User: I have a nanobody designed against bacterial arsenate reductase. How does it sit on its target?

Target: MTVSILHNPRCSKSRATLALLDEHDVKVDVILYLEDTPSVDELKSIISKLGIEAHELIRFNESVAGDLGIKTTDERSQQEWIELMVNNPILIERPVVISSDKAAIGRPPENVLDII

Starting design: EVQLVESGGGLVQPGGSLTLSCAASGSTSSIKWRAWYRQAPGKKRELVAEIVGGRIRIYMDSVKGRFTISRDNAKNSVYLQMNSLRAEDTAVYYCAAASIDTDDPSGWHWGQGTLVTVSS

Computed backbone of the complex, before any changes:
């Protein structure tokens, strides 16, 4: 079984999750999503697998969110939120581990053990 | 305290090779993440390669197949073998190390950098 991970090397939770997957001998396809950003359709699929609303994947504390004037109380469609994340990938919460039918956010890193 | 010391930079012709080394010293038991970054003039510092755990090696797309990151645990060192060098690889190369458990920028350790110049 191979999983994918949306990885940010500068994020400790992202590094810890990747190390945890390696410890469990899981094959990992690493996506440096800040440079190789998921498409709108790919992100829709990931959000569906996570079982959350699109806005729940957004890092509202990023300076970019302030620059864009977006807040947790902002009312936008799912499509609008996904497009914001695709156009501003730093907004995407990380790490996200994705299997064929499930996904988990590695916060804490151990959450990903539920889907491997 | 962790100290990182790079070596191996220099001037090389296009198509040539260099090996960069990064020795870690001090309180190294908690630094499980090792990486190489580079910064070209006027550009942001960017990831070149990283080692996570025992088996995971990650490379930026433009260096895949040309660069290899490796580690010697006995020497507390990581290496970057750079082959088929191009002018675009000209940059100051920095090694980095961090513990798993910090997002704080002060928890990252950086070397002083080693200059690689690819020019005929």
């Amino acid at each position: 079984m191979t999983v994918s991970i949306l990885h940010n090397p500068r994020c400790s939770k992202s590094r810890a999750t990747l190390a945890l997957l390696d410890e469990h001998d899981v094959k990992v396809d690493v996506i440096l999503y800040l440079e190789d950003t998921p498409s709108v359709d790919e992100l829709k699929s990931i959000i569906s697998k996570l079982g959350i609303e699109a806005h729940e994947l957004i890092r509202f504390n990023e300076s970019v969110a302030g620059d864009l004037g977006i807040k947790t109380t902002d009312e936008r469609s799912q499509q609008e939120w996904i497009e914001l994340m695709v156009n501003n990938p730093i907004l995407i919460e990380r790490p996200v581990v994705i299997s064929s039918d499930k996904a988990a956010i590695g916060r804490p890193p151990e959450n990903v053990l539920d889907i491997i | 305290e962790v100290q990182l010391v790079e070596s191996g930079g220099g001037l090389v012709q296009p198509g040539g090779s260099l090996t960069l080394s990064c020795a870690a010293s001090g309180s190294t038991s908690s630094i499980k993440w090792r990486a190489w970054y580079r910064q070209a003039p006027g550009k942001k510092r960017e990831l070149v390669a990283e080692i996570v755990g025992g088996r995971i090696r990650i490379y930026m797309d433009s260096v895949k197949g040309r660069f290899t990151i490796s580690r010697d645990n006995a020497k507390n060192s990581v290496y970057l073998q750079m082959n088929s060098l191009r002018a675009e690889d000209t940059a100051v190369y920095y090694c980095a190390a961090a513990s798993i458990d910090t997002d704080d920028p002060s928890g990252w350790h950086w070397g002083q950098g080693t200059l690689v110049t690819v020019s005929s």

Expert: Every structure and binding outcome here comes from computation, not experiment. In the binder's CDR2, Val52 rests on target Leu18 and Ala19, and Ile56 on Leu18 and Asp22 of the same helix. Binder Gly54 and Arg55 hydrogen-bond to that aspartate, while binder Glu50, Ile58 and framework Leu47 meet the target's strands. Trp33 in CDR1 lies against target Pro9 and Arg15, and CDR3 reaches along the target from Pro9 to Ala19.

Each candidate is a swap in the binder, compared with the template, meaning the best design so far.

User: Binder Glu50 hydrogen-bonds to target His7 and lies against target Pro9. Does Glu50Tyr hurt binding?

Expert: Yes, it is predicted to hurt. Tyrosine keeps both contacts and also packs against the histidine, so the contacts alone don't explain the loss. The starting design remains the template.

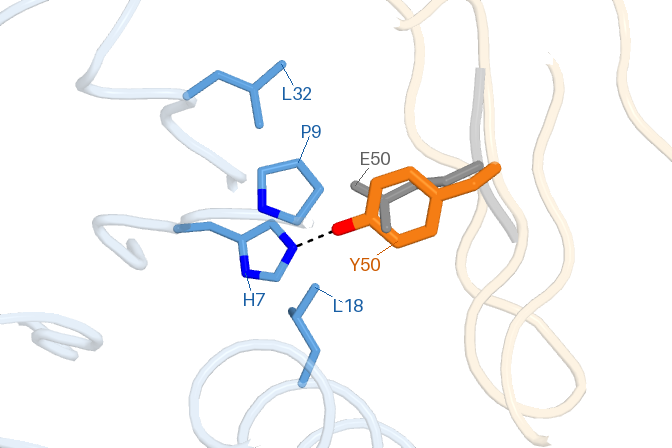
Glu50Tyr, with the old side chain in gray, the new one in orange, and target His7, Pro9, Leu18 and Leu32 in blue. Throughout, dashed lines are the polar contacts of just the one model drawn; some don't hold up in repeat predictions, and the text doesn't count them.

User: In CDR3, Thr102 hydrogen-bonds through its backbone to target Arg15. Does Thr102Leu weaken or strengthen binding?

Expert: Neither; predicted binding is steady, and the template keeps threonine. Leucine makes the same bond, which plausibly survives because it uses the main chain.

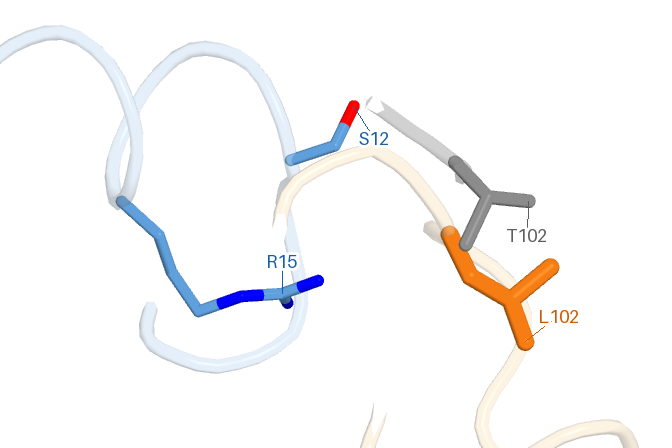
Thr102Leu beside target Ser12 and Arg15.

User: Trp108 in CDR3 leans on the target's loop residues Pro9 and Arg10. Does the Trp108Tyr variant lose affinity?

Expert: Yes, predicted affinity is lost. The candidate has no reliable pose to read contacts from, though the smaller ring may cover that loop less well while offering nothing in return.

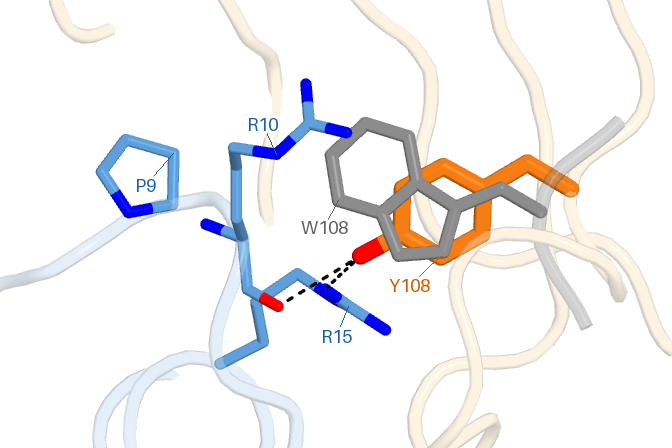
Trp108Tyr with target Pro9, Arg10 and Arg15.

User: Binder Ile56 nestles against target Leu18 and Asp22. Does Ile56Trp weaken or strengthen the association?

Expert: It greatly weakens the modelled association, and the binder's placement becomes uncertain. The bulky indole is probably too much for the space beside the helix.

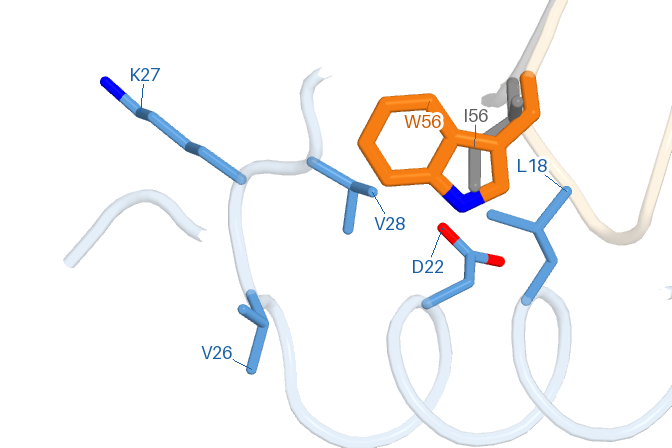
Ile56Trp among target Leu18, Asp22, Val26, Lys27 and Val28.

User: Would Ile56Leu, at that same contact with the helix, disrupt binding?

Expert: No, binding looks undisturbed in the prediction. Leucine still touches target Leu18 but no longer Asp22, suggesting that the hydrophobic contact matters more. With no gain, isoleucine stays.

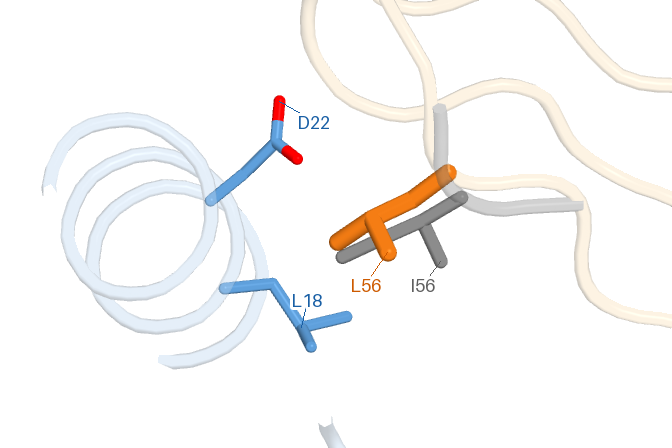
Ile56Leu next to target Leu18 and Asp22.

User: Arg55 in CDR2 forms salt bridges with target Asp22 and Asp25 and hydrogen-bonds to the backbone of the former. Can you tell me if Arg55Lys makes this a weaker binder?

Expert: Not weaker, just about equivalent as computed. Lysine keeps the bridge to target Asp25 and bonds to target Asp22 through its own backbone. A positive charge near this acidic patch seems sufficient, even with the Asp22 bridge gone.

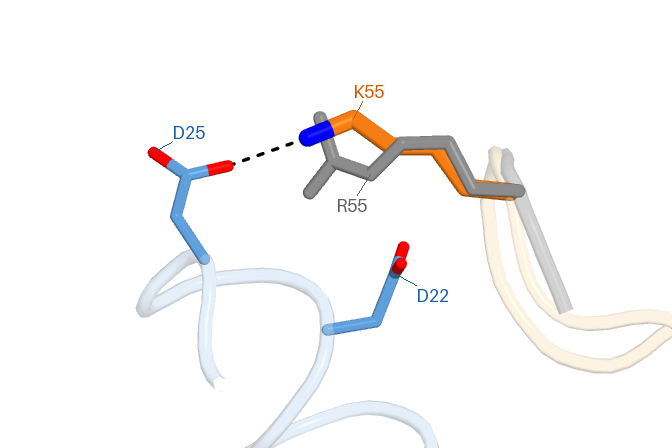
Arg55Lys with target Asp22 and Asp25.

User: Back to binder Thr102 and its backbone bond to target Arg15. Does Thr102Val hurt binding?

Expert: No, predicted binding is essentially unchanged, and the bond persists. Valine has nearly the same shape as threonine but a methyl in place of the hydroxyl, so that hydroxyl appears dispensable.

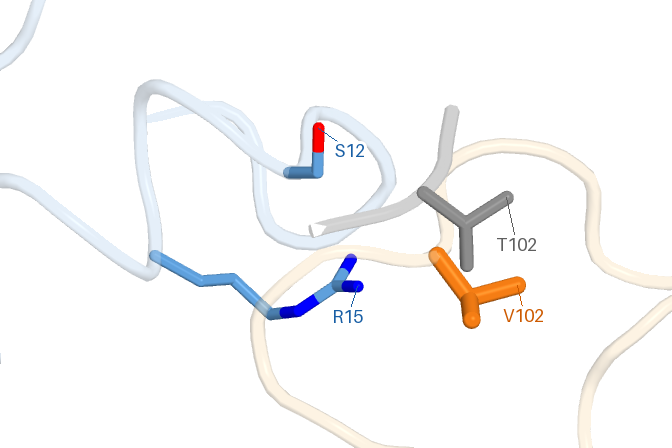
Thr102Val near target Ser12 and Arg15.

User: Asp103 in CDR3 sits against target Ser12, hydrogen-bonding to its side chain and backbone. Does Asp103Tyr weaken or strengthen binding?

Expert: It weakens predicted binding, and no dependable pose emerges. A compact carboxylate can accept hydrogen bonds from both a hydroxyl and a backbone amide, an arrangement that a long aromatic side chain probably cannot copy.

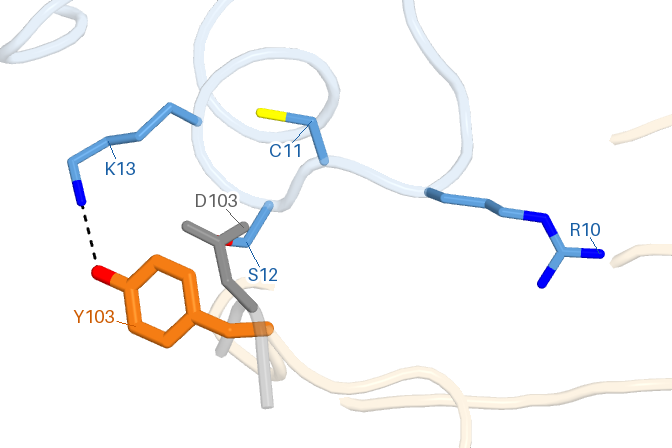
Asp103Tyr alongside target Arg10, Cys11, Ser12 and Lys13.

User: Ile100 in CDR3 covers Ala16 and Ala19 on the target helix. Does the Ile100Trp variant lose affinity?

Expert: No, computed affinity is preserved, though the template keeps isoleucine. Tryptophan lies over target Arg15 and Ala19. The small alanines may leave this face open enough for a large ring.

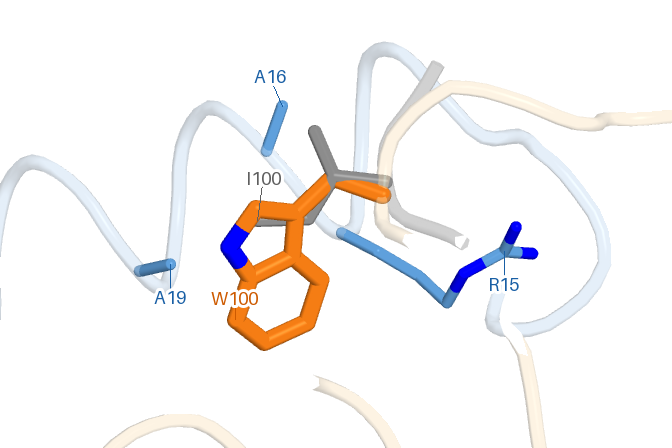
Ile100Trp with target Arg15, Ala16 and Ala19.

User: Returning to binder Ile56, against target Leu18 and Asp22, does Ile56Val weaken or strengthen the association?

Expert: It weakens the predicted association and leaves the pose in doubt. Valine may be too short to meet target Leu18 well. Together with the leucine and tryptophan results, that suggests a site suited to a medium-sized aliphatic side chain.

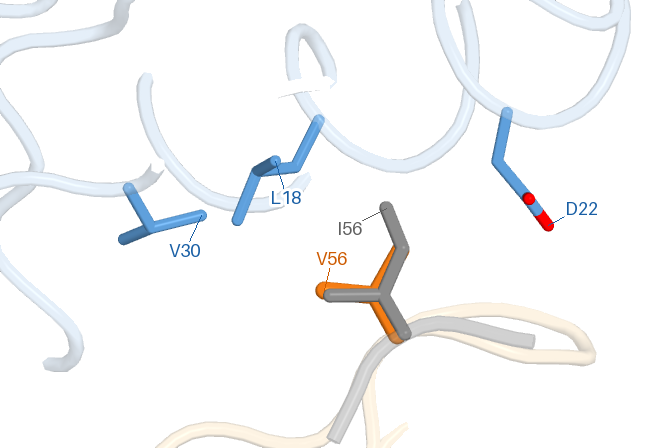
Ile56Val beside target Leu18, Asp22 and Val30.

User: Would Thr102Asn disrupt binding, where the binder's backbone meets target Arg15?

Expert: Yes, binding is predicted to suffer. The backbone bond remains, so the contacts don't account for it. Since leucine and valine are tolerated, the polar amide may be costly to shield from water here.

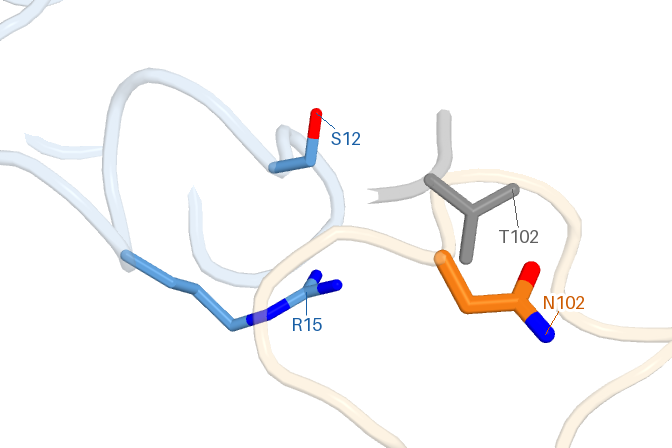
Thr102Asn with target Ser12 and Arg15.

User: Tyr59 in CDR2 only grazes target Leu32. I wonder whether Tyr59Trp makes this a weaker binder.

Expert: Yes, a far weaker one by prediction, with no trustworthy pose. So slight a contact hardly explains that. Perhaps the larger ring disturbs the binder strand that positions its neighbor Ile58.

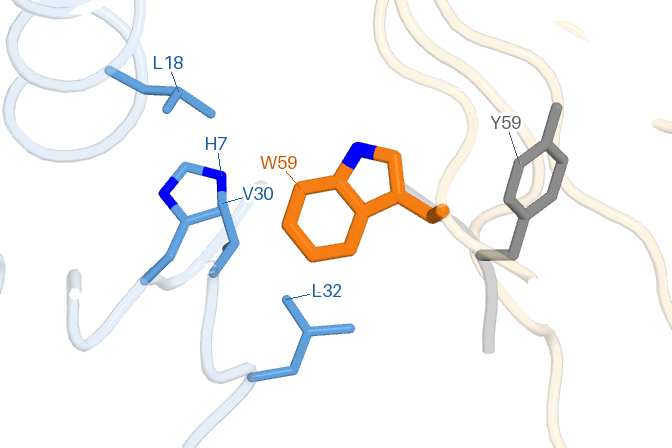
Tyr59Trp with target His7, Leu18, Val30 and Leu32.

User: Ser29 in CDR1 has no consistent contact with the target. Does Ser29Phe hurt binding?

Expert: No, modelled binding is essentially unchanged. Phenylalanine finds no lasting partner either, presumably because the position lies too far from the target for extra hydrophobic surface to count.

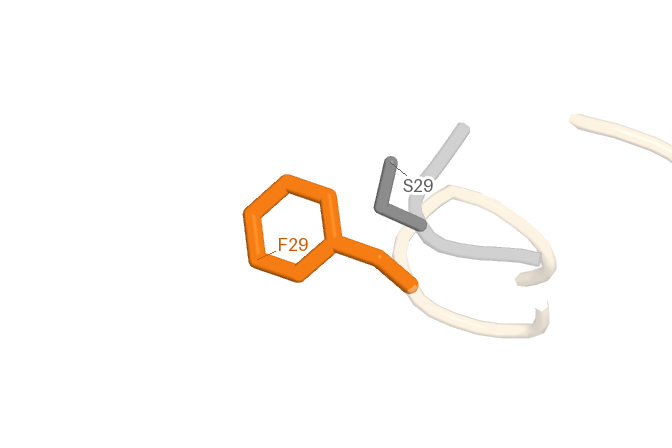
Ser29Phe, with no target residue close enough to draw.

User: Gly53 in CDR2 just brushes target Asp22. Does Gly53Phe weaken or strengthen binding?

Expert: It sharply weakens predicted binding, and the binder can no longer be placed with confidence. A rigid ring may crowd the spot where CDR2 approaches the target helix.

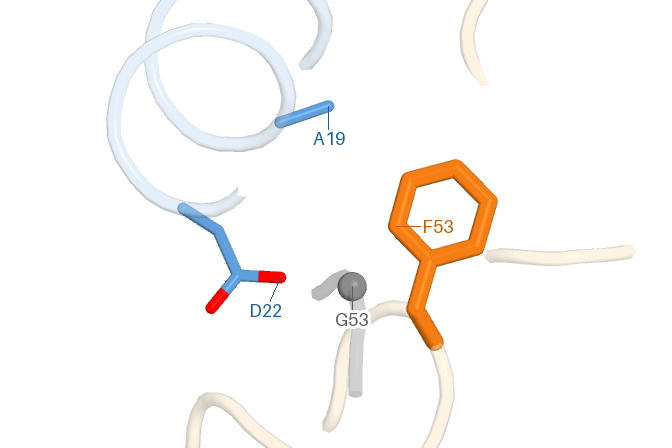
Gly53Phe near target Ala19 and Asp22.

User: Ala98 in CDR3 makes only glancing contact with target Arg15. Does the Ala98Glu variant lose affinity?

Expert: No, affinity is expected to hold, and alanine stays. Glutamate forms a salt bridge with that arginine, and binder Asp103 gains contact with target Cys11. However, binder Asp61 now sits near the like-charged target Glu35. That repulsion, or the cost of stripping water from the new charge, may cancel the benefit.

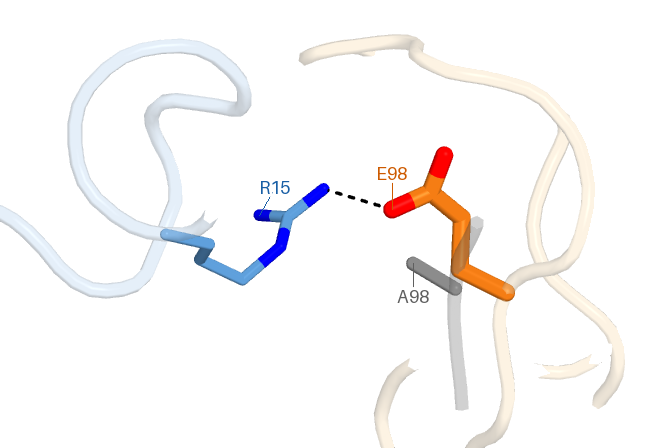
Ala98Glu beside target Arg15.

User: Ile58 in CDR2 lies across the target's strand residues Val30 and Leu32. Does Ile58Leu weaken or strengthen the association?

Expert: It weakens the computed association, without a reliable pose. The side chains are equal in size but branch differently, so shape probably matters here, even though the same exchange is tolerated at binder position 56.

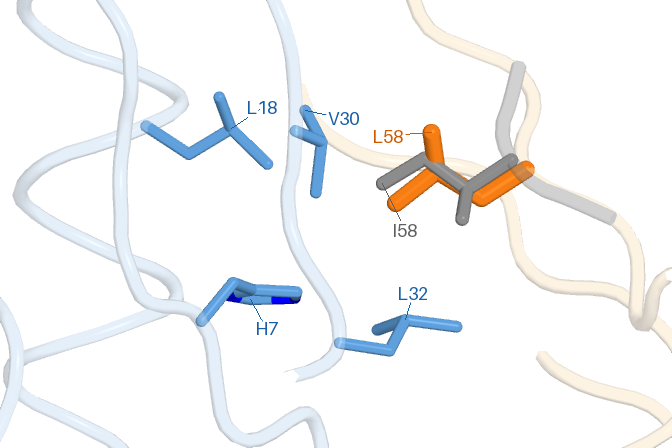
Ile58Leu among target His7, Leu18, Val30 and Leu32.

User: Would Gly53Gln disrupt binding, at the glycine that skims target Asp22?

Expert: No, predicted binding looks undisturbed. Glutamine settles against target Ala19, while binder Val52 loses target Leu18 and Ala19, and binder Gly54 loses its bond to target Asp22. It looks like an even trade, which a flexible chain may manage where phenylalanine cannot. The template is still the starting design.

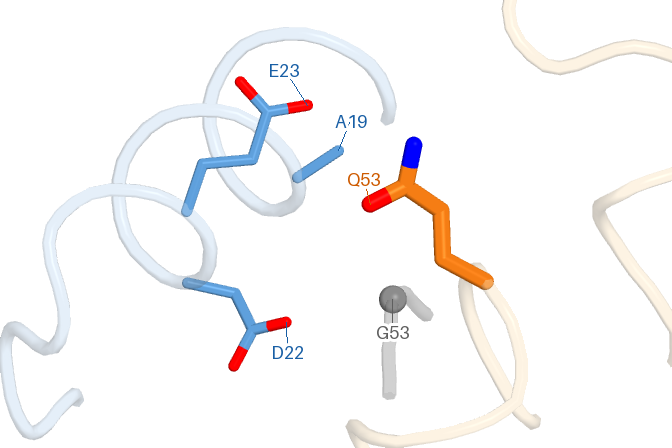
Gly53Gln with target Ala19, Asp22 and Glu23.

User: Asp101 in CDR3 scarcely reaches target Ser12. Can you tell me if Asp101Tyr makes this a weaker binder?

Expert: Not weaker; it is predicted to be stronger, in fact, and this candidate becomes the template. Tyrosine also only grazes that serine, so direct contacts don't explain the gain. Removing the charge or adding the ring may change how CDR3 settles.

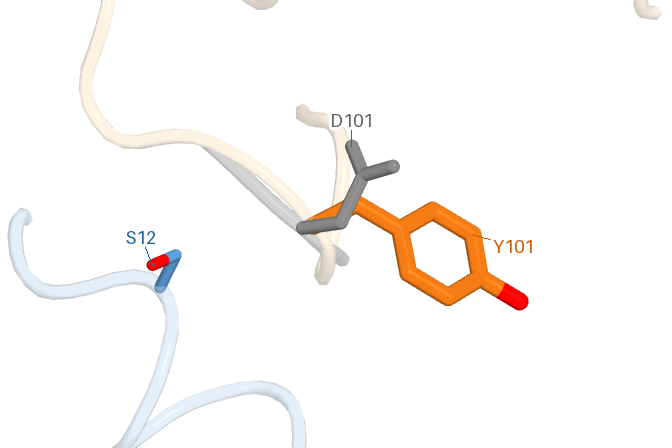
Asp101Tyr near target Ser12.

User: In this template, binder Trp108 rests against target Arg10 and Arg15. Does Trp108Glu hurt binding?

Expert: No, it is predicted to help, and it joins Asp101Tyr in the template. Glutamate still lies against target Arg10 and forms salt bridges with both arginines. Charge pairing likely more than repays the loss of the indole, as neutral tyrosine could not, although that candidate has a different template.

Other CDR3 contacts shift too. Binder Ile100 moves from target Arg15 and Ala16 to Ala19, binder Thr102 gains target Lys13 and Pro109, and binder Ser99 loses its backbone bond to target Arg15.

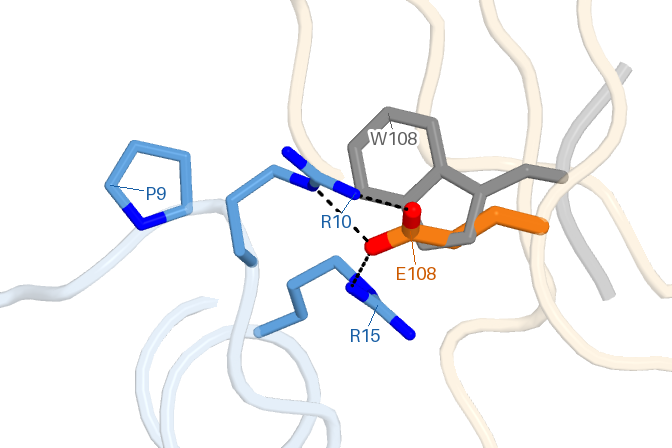
Trp108Glu with target Pro9, Arg10 and Arg15.

User: Which design is best overall?

Expert: Asp101Tyr+Trp108Glu, which is predicted to bind far better than the starting design. Confidence in its modelled interface is moderate.

Final design: EVQLVESGGGLVQPGGSLTLSCAASGSTSSIKWRAWYRQAPGKKRELVAEIVGGRIRIYMDSVKGRFTISRDNAKNSVYLQMNSLRAEDTAVYYCAAASIYTDDPSGEHWGQGTLVTVSS

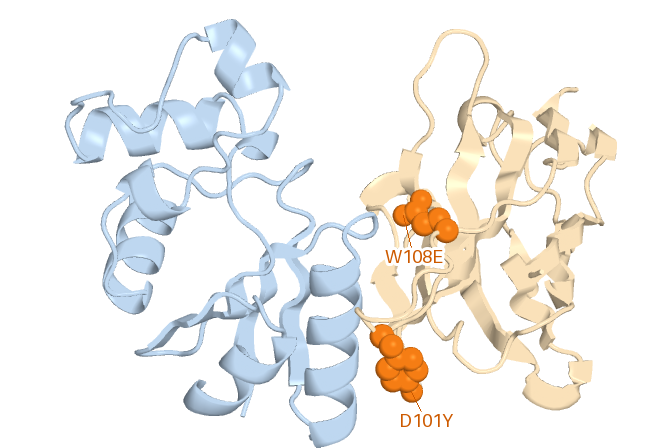
The whole final complex, with the target in pale blue, the binder in pale orange and the Asp101Tyr+Trp108Glu side chains as orange spheres.

User: What does this target want from a binder?

Expert: The predictions favor closely fitted hydrophobic contacts flanked by complementary charges. Binder Val52, Ile56 and Ile100 cover the target helix around Leu18 and Ala19, while binder Leu47 and Ile58 cover the strand around Leu32. Position 56 suits isoleucine or leucine, 58 prefers isoleucine to leucine, and 100 also accepts tryptophan. Binder Trp33 and Tyr37 add aromatic packing around target Pro9, Arg10 and Arg15, though no swap tests them.

For polar contacts, they favor binder Glu108 facing target Arg10 and Arg15, arginine or lysine at binder position 55 near target Asp22 and Asp25, and binder Glu50 at target His7. In CDR3, tyrosine is preferred to aspartate at 101 for unclear reasons, and threonine, valine and leucine serve about equally at 102 in the starting design.

The predictions argue most strongly against bulky rings in CDR2, namely phenylalanine at 53 and tryptophan at 56 or 59. They also disfavor valine at 56, asparagine at 102, and tyrosine at 50, 103 or 108.